Designing a minibinder against an actinomycete rhamnose isomerase

How can a small protein cover a surface that mixes oily helical side chains, charged groups and the polar backbone of a strand? Burying hydrocarbon releases water favorably, whereas burying a charge or a peptide group is costly unless it finds a partner. This site on rhamnose isomerase from Actinomycetes presents all three.

Target sequence: MALLLREAKLGAFDFNSRFYADDDLMVGAADPFQLFRIMHEIVSADALKVEAGIAFMLDQCHNIEPKIPAQIRSVMNVQEATAKALLVNRDALAEAQQAGDVLGANAVFMDAYNTDVRPLLAEVRQEMGLDPDPVTAYRRSGYADKIVAERVGGQQAGWGA

The starting binder has 65 residues and meets the target through its second and third helices and two strands.

Starting sequence: DDDDDDDDDENFNLADYYSALRELHSPNASPAAKQRARKRLLKYLFRRYFGFFFSFGGGFFFLRV

Predicted starting complex, target first:
């Protein structure tokens, strides 16, 4: 039963992963553990599955307010889930699963999920020439304050890109 | 500034991806080697699927279908 529910959920998420942003203001906000489990399945796949299984849409805009920081946060949530997925000890997981050790398998996932991956991601971003903390960099840019001051209660127009 | 694809796409292909993934999960790899492998995998995934974050000079992020 748990395996069948997991397999059905995973198949739906593979097809629907590009629609997760439609359910929430930010991808992964409603269920970050589920996002982590999806990313673990994706990064564990063969080469062809990695190429075919990653499909994310971040152009779905939520209403009104800070769409740009919400989109930035959503990409960061996917990156965090991916980094946590790459922390899963696959040998320990396979051993637990082969032994039918449900508690051991869950502990392997929880050890990875509970790890703070923000320092690792900051290092990766820096090495790629990006700001290590994109949401904070956006806030420090003053862009949101400038747009609000120009429009007095207006909405988005004249996005910086 | 933002010339698309100036990074060499052939520097890190799918075979390199799988090699890094195997090293990451090798019981013989040191913690430092595993961390280097994670960074390489994350950089590959960021470039291919997560795009890159804003640069307030002209960049934007996107996801690839």
């Amino acid at each position: 039963m748990a395996l069948l529910l997991r397999e059905a959920k995973l198949g739906a998420f593979d097809f629907n992963s590009r629609f997760y942003a439609d359910d929430d203001l930010m991808v992964g906000a409603a269920d970050p553990f589920q996002l982590f489990r999806i990313m673990h399945e994706i990064v564990s796949a063969d080469a062809l599955k990695v190429e075919a299984g990653i499909a994310f849409m971040l152009d779905q805009c939520h209403n009104i307010e800070p769409k740009i920081p919400a989109q930035i946060r959503s990409v960061m949530n996917v990156q965090e889930a991916t980094a946590k997925a790459l922390l899963v000890n696959r040998d320990a997981l396979a051993e637990a699963q082969q032994a039918g050790d449900v508690l051991g398998a869950n502990a392997v996932f929880m050890d990875a999920y509970n790890t703070d991956v923000r320092p690792l991601l900051a290092e990766v971003r820096q090495e790629m020439g990006l700001d290590p903390d994109p949401v904070t960099a956006y806030r420090r840019s003053g862009y949101a304050d400038k747009i609000v001051a120009e429009r007095v209660g207006g909405q988005q127009a004249g996005w910086g890109a | 500034d933002d010339d698309d694809d100036d990074d060499d796409d052939e520097n890190f292909n799918l075979a390199d991806y799988y090699s890094a993934l195997r090293e990451l999960h090798s019981p013989n790899a040191s913690p430092a080697a595993k961390q280097r492998a994670r960074k390489r995998l994350l950089k590959y995934l960021f470039r291919r699927y997560f795009g890159f974050f804003f640069s307030f000079g002209g960049g934007f992020f996107f996801l690839r279908v």

Every structure and every change in binding described here comes from a predictive model, not from measurement. Each candidate carries mutations in the binder and is compared with the parent, the best design so far.

1. Problem: What follows from L42K in helix 3 and L63E in strand 2? Solution: Predicted affinity decreases sharply, and the parent stays. In the parent, L42 nestles among target T82, A83, L86, L120, L121 and V124, while L63 lies against target F56 and L58. The candidate cannot be placed reliably. Putting charges into these nonpolar surroundings is the likely cost, though the two mutations cannot be separated.

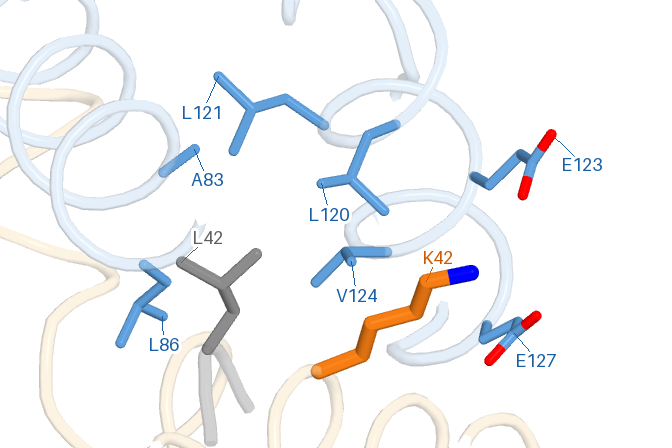
L42K, overlaid on the parent's pose, with the old side chain gray, the new one orange and target residues including L86, L120 and V124 blue. The close-ups each come from a single predicted structure, whose polar contacts are dashed; some don't hold up in repeat predictions, and the text doesn't count them.

2. Problem: How does the binder fare with F53Y in strand 1 and F61E in strand 2? Solution: Computed binding is about level, so neither is kept. Both phenylalanines originally touch target V75. In a shifted pose, Y53 holds that contact and adds target I72, while E61 has no lasting partner. The ring at position 61 appears dispensable here.

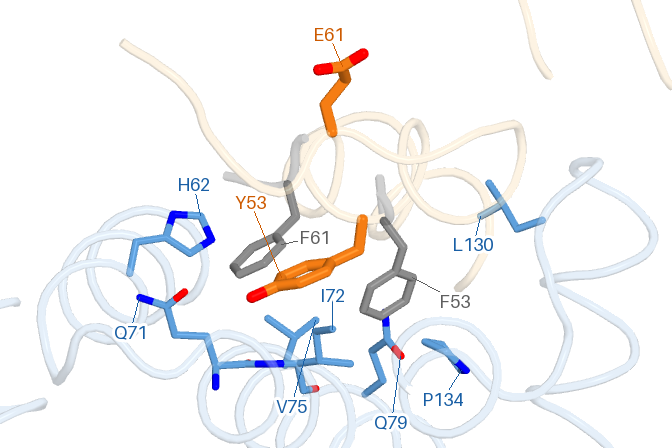
F53Y and F61E with target I72, V75 and L130.

3. Problem: Helix 3 receives K39Q and L41Y. What is the result? Solution: The candidate ranks far lower and is dropped. The parent's K39 forms salt bridges with target E123 and E127 and rests along L120 and V124; binder L41 meets target L86. No dependable pose remains after mutation. Glutamine's lack of charge, tyrosine's bulk or both could be responsible.

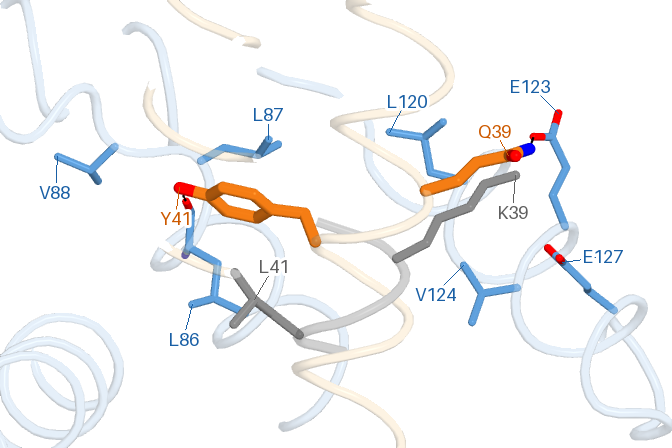
K39Q and L41Y with target L86, E123 and E127.

4. Problem: What happens when each strand gains a hydroxyl through F50Y and F61Y? Solution: Predicted affinity hardly changes, and the parent stands. Binder F50 contacts target M39, F56, V78 and T82. As the pose moves, Y50 retains only F56 and V78 of these, and Y61 leaves target V75. An aromatic ring at position 50 may preserve enough of the packing.

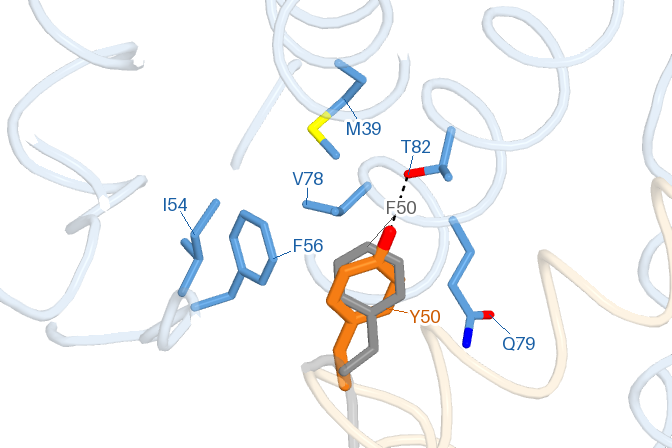
F50Y with target M39, F56, V78 and T82.

5. Problem: Where do L42V in helix 3 and F53W in strand 1 place the candidate? Solution: It ranks about equal and is not retained. The shorter valine still reaches target L120, L121 and V124 but gives up T82, A83 and L86. W53 only grazes the target, while binder Y17 gains hydrogen bonds to target L86 and R90. Position 42 seems to tolerate a smaller nonpolar residue, perhaps helped by this rearrangement.

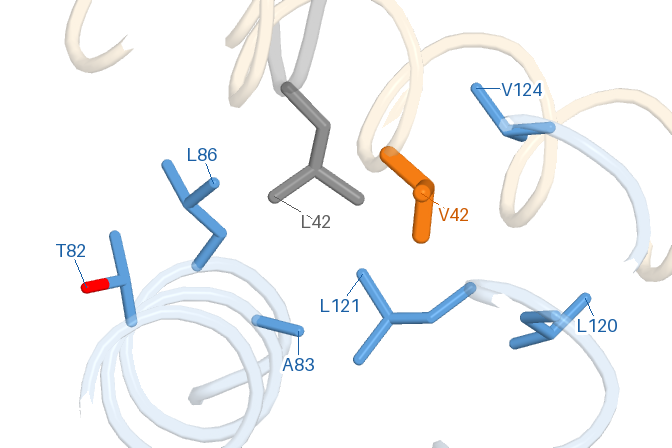
L42V with target T82, L86, L121 and V124.

6. Problem: What is the effect of L21Q in helix 2 with F54K in strand 1? Solution: Computed binding stays much the same, as does the choice of parent. Unlike the loosely placed leucine, Q21 hydrogen-bonds to the backbone of target L86 and V88. However, binder L24 and L41 slip off target L86, possibly cancelling the gain. Position 54 has no stable contact before or after.

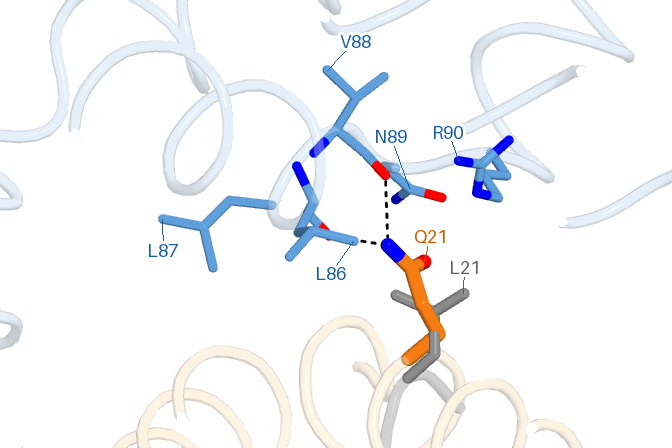
L21Q, with the parent overlaid on the new pose, beside target L86, V88 and R90.

7. Problem: How do K43F in helix 3 and L63F in strand 2 affect the design? Solution: Predicted affinity is essentially unchanged, and both are set aside. F43 gives up a salt bridge to target E127 but lies against V124, E127 and M128. Binder residue 63 moves from target F56 and L58 to V75. Nonpolar contact may compensate for this particular ion pair.

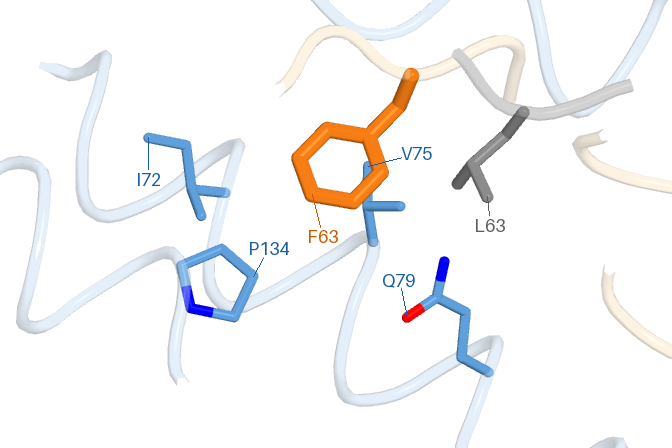
L63F, with the parent overlaid on the new pose, beside target I72, V75 and P134.

8. Problem: What comes of R38L in helix 3 together with F53Y? Solution: The pair is predicted to boost binding, and this candidate becomes the parent. L38 keeps arginine's contacts with target L87 and L120 and adds L86, plausibly suiting a leucine-rich patch better than a charge does. Y53 moves from target V75 to L130. In the adjusted pose, binder H25 hydrogen-bonds to the target L86 backbone, and binder Q35 to target E123. Neither mutation is tested alone, so they share the credit.

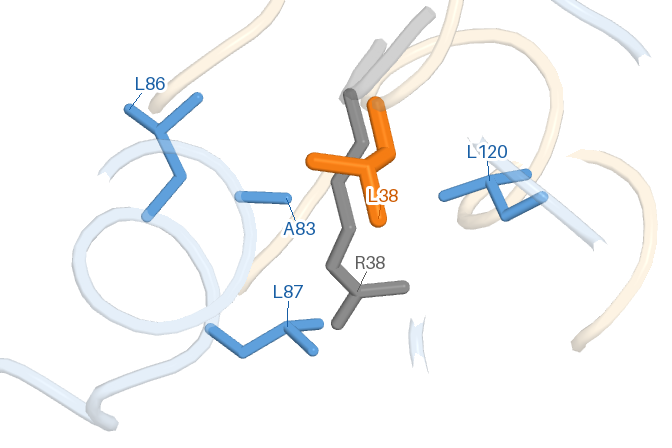
R38L with target L86, L87 and L120.

9. Problem: Helix 2 takes L21R and helix 3 takes Y49K. How does this compare? Solution: Predicted affinity increases, and both are carried forward. R21 replaces a marginal leucine contact with a hydrogen bond to the target V43 backbone, despite nearing the like-charged target R90. Y49 bonds to the backbone of target A47; its replacement bonds to those of L48 and V50 and pairs its own backbone with target I54. Binder F50 also gains target I42 and F56. Better use of exposed peptide groups may explain the gain.

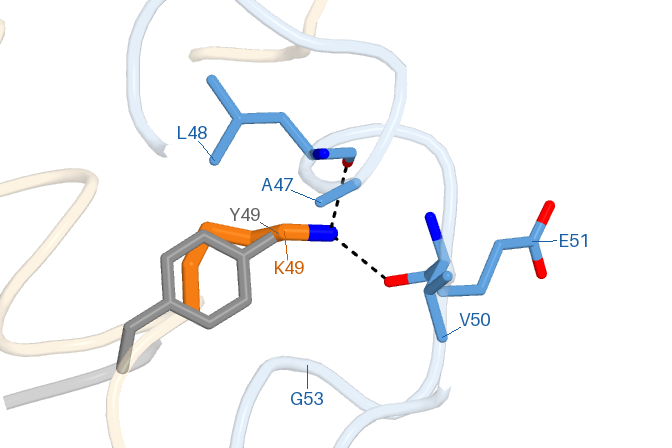
Y49K with target A47, L48 and V50.

10. Problem: What do L41M in helix 3 and G51F and S55F in strand 1 do together? Solution: Computed binding goes up, giving a new parent. Flexible M41 settles against target L86, which leucine only brushes in the preceding design. F51 preserves glycine's backbone hydrogen bonds with target I54 and F56 and adds contact with G53. F55 finds no regular partner, where serine skims target D59 and Q71. Added packing and phenylalanine's preference for strands could both contribute.

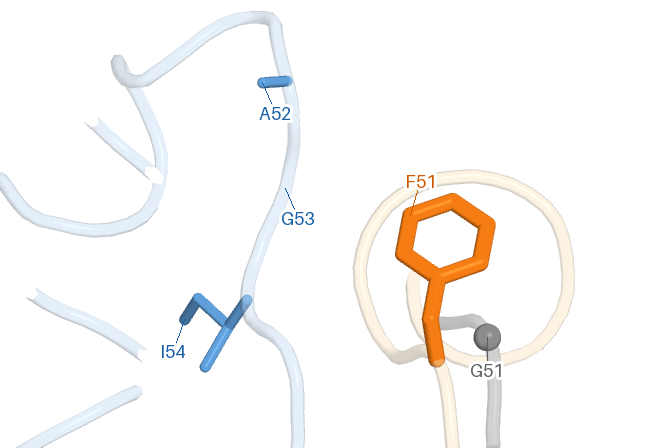
G51F with target A52, G53 and I54.

11. Problem: What follows from F62R in strand 2 and R64H in the adjoining loop? Solution: The candidate ranks alongside the parent, which stays. F62 and R64 make only glancing contact with target W159 and L130, respectively, and their replacements make none consistently. There is apparently little to lose here.

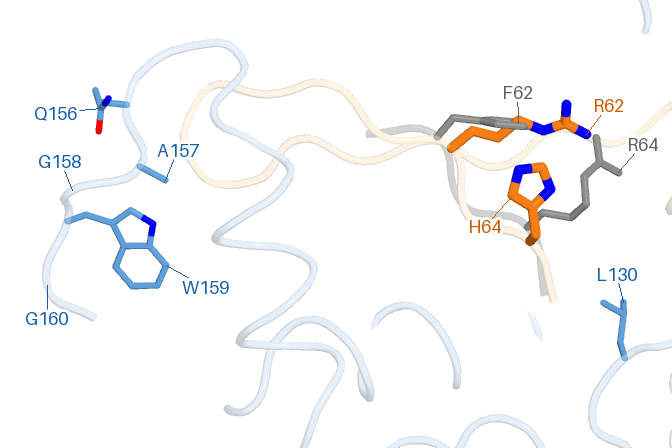
F62R and R64H with target L130, Q156 and W159.

12. Problem: How does the binder fare with K39R and K49R in helix 3 plus F50I in strand 1? Solution: Computed binding goes down steeply, and the set is discarded. R39 preserves the salt bridges to target E123 and E127. R49, however, loses the hydrogen bonds to target L48, V50 and I54. I50 merely skims the target strand, whereas phenylalanine sits among target M39, I42, I54, F56 and T82. The contacts implicate positions 49 and 50 without distinguishing them.

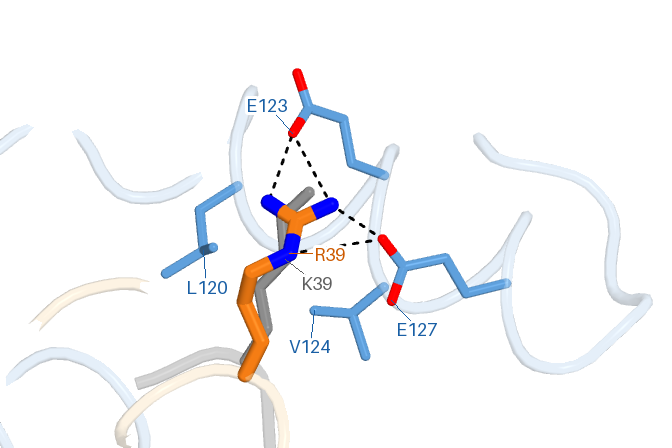
K39R with target L120, E123, V124 and E127.

13. Problem: What is the effect of R21Q in helix 2 with F52M in strand 1? Solution: They are predicted to diminish binding, so the parent remains. Q21 removes a positive charge near target R90 but also most contact with it. M52 fails to hold the patch of target F56, V75 and V78 that phenylalanine covers, and the pose moves. Losing that broad, rigid ring is a plausible cause, although R21Q may contribute.

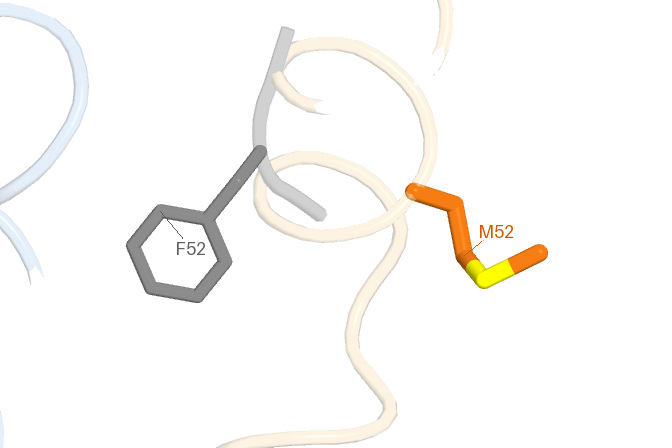
F52M, with the parent overlaid on the new pose and no target residue near enough to draw.

14. Problem: Where does F51H in strand 1, combined with F62R and R64H, place the candidate? Solution: Predicted affinity holds roughly steady, and none is adopted. H51 maintains the strand pairing and adds a hydrogen bond to the target A52 backbone. Previously marginal positions 62 and 64 now form backbone bonds with target E150 and V148. These bonds bring no evident benefit, perhaps because they only replace bonds to water.

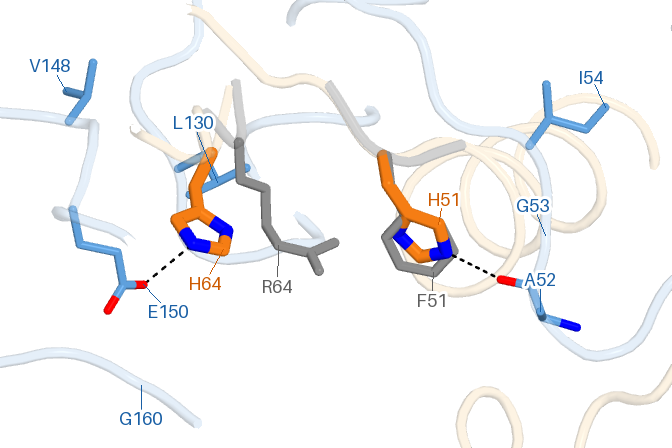
F51H and R64H with target A52, G53, V148 and E150.

15. Problem: What happens when F51H is paired with Y17F in helix 2? Solution: Computed binding shows no clear change, leaving the parent in place. F17 rests on target L48 as tyrosine does, and H51 keeps the backbone bonds to target I54 and F56. This suggests that the hydroxyl at 17 is optional and that position 51 works largely through its backbone.

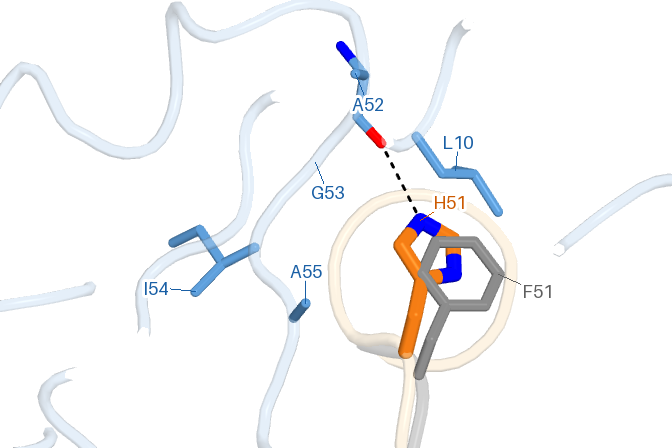
F51H with target A52, G53 and I54.

16. Problem: Helix 2 receives L24E, and strand 1 receives F51Y and F56N. What is the result? Solution: Predicted affinity decreases, and the candidate is dropped. E24 puts a charge at the fringe of target L86 and L87, where leucine lies in the parent. Y51 retains strand pairing but leaves target G53, and N56 loses the ring's contact with target I68. Binder M41 and L45 also part from target L86. Several small packing losses probably add up.

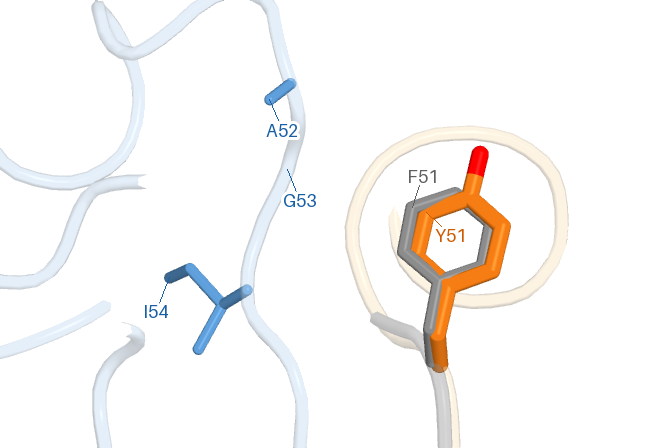
F51Y with target A52, G53 and I54.

17. Problem: What comes of L42R and R47Q in helix 3 with G59R in strand 2? Solution: The candidate ranks far lower and is not kept. The parent's L42 fits among target T82, A83, L86 and V124, its R47 leans on target M128, and G59 has no regular contact. The model finds no convincing arrangement for the mutant. As in candidate 1, a charge at position 42 is the leading suspect, though again it is not isolated.

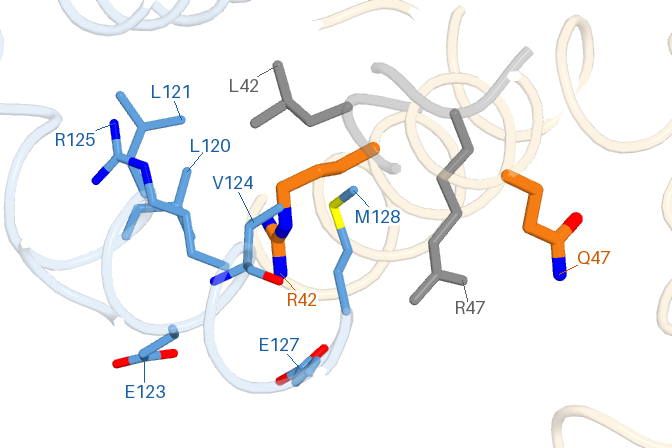
L42R and R47Q, overlaid on the parent's pose, with target L121, V124 and M128.

18. Problem: How do Y17F and G57D, in the loop between the strands, affect the design? Solution: Predicted affinity is about the same, and the parent continues. F17 keeps target L48 and also reaches L86. D57 comes only fleetingly near target R151, where glycine has no partner, so the opposite charges probably contribute little.

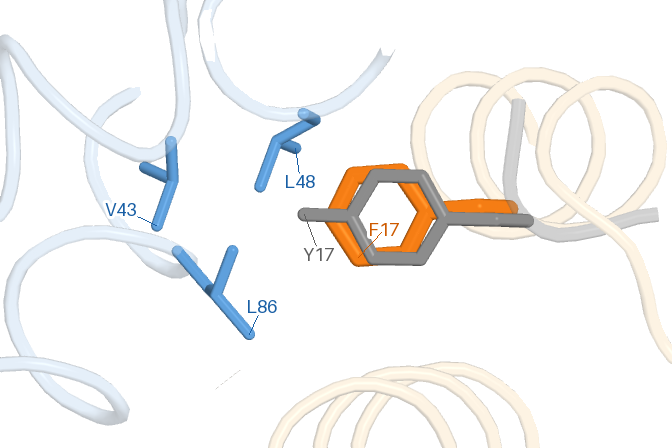
Y17F with target V43, L48 and L86.

19. Problem: What do F46Q in helix 3, F50Q in strand 1 and F61L in strand 2 do together? Solution: Computed binding goes down, and the parent is retained. F46 spans target Q79, T82, L121, V124 and M128, of which glutamine keeps only M128. Q50 withdraws from the cluster around target M39, I42 and F56, while position 61 is peripheral either way. Exchanging two well-packed rings for polar amides likely accounts for the decline.

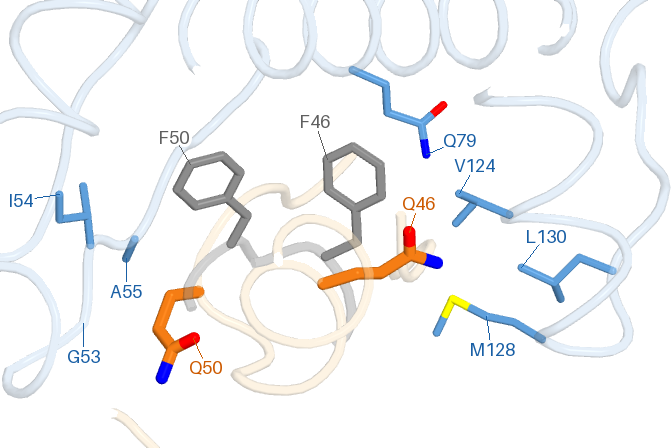
F46Q and F50Q with target I54, Q79, V124 and M128.

The best design overall is candidate 10, which carries L21R, R38L, L41M, Y49K, G51F, F53Y and S55F. It ranks far higher than the starting binder, and its interface is predicted with confidence.

Final sequence: DDDDDDDDDENFNLADYYSARRELHSPNASPAAKQRALKRMLKYLFRRKFFFYFFFGGGFFFLRV

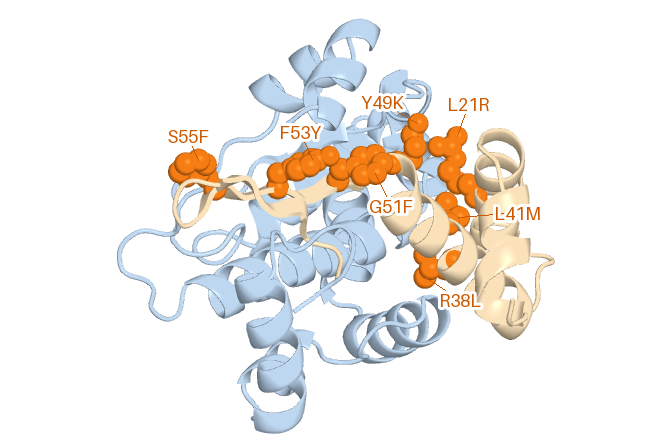
The final complex, with the target pale blue, the binder pale orange and side chains that differ from the start as orange spheres.

The predictions favor a binder that lays a nonpolar helical face across the target's helices and pairs a strand with the target's strand. On the helix, binder L38, M41, L42 and F46 cover the surface around target L86, L120 and V124. Beside them, a positive residue at binder position 39 pairs with target E123 and E127, while the charge at 43 appears replaceable. Binder H25 and K49 supply hydrogen bonds to exposed target backbone.

Along the strand, the predictions favor backbone pairing at binder positions 51 and 53, with aromatic rings at 50 and 52 against target F56 and its nonpolar neighbors. Binder positions 61, 62 and 64 seem permissive. Because the mutations come in groups, these individual preferences remain inferences. The changes to avoid are charge at position 42, removing the charge at 39 while enlarging 41, and replacing the rings at 46, 50 or 52 with nonaromatic side chains.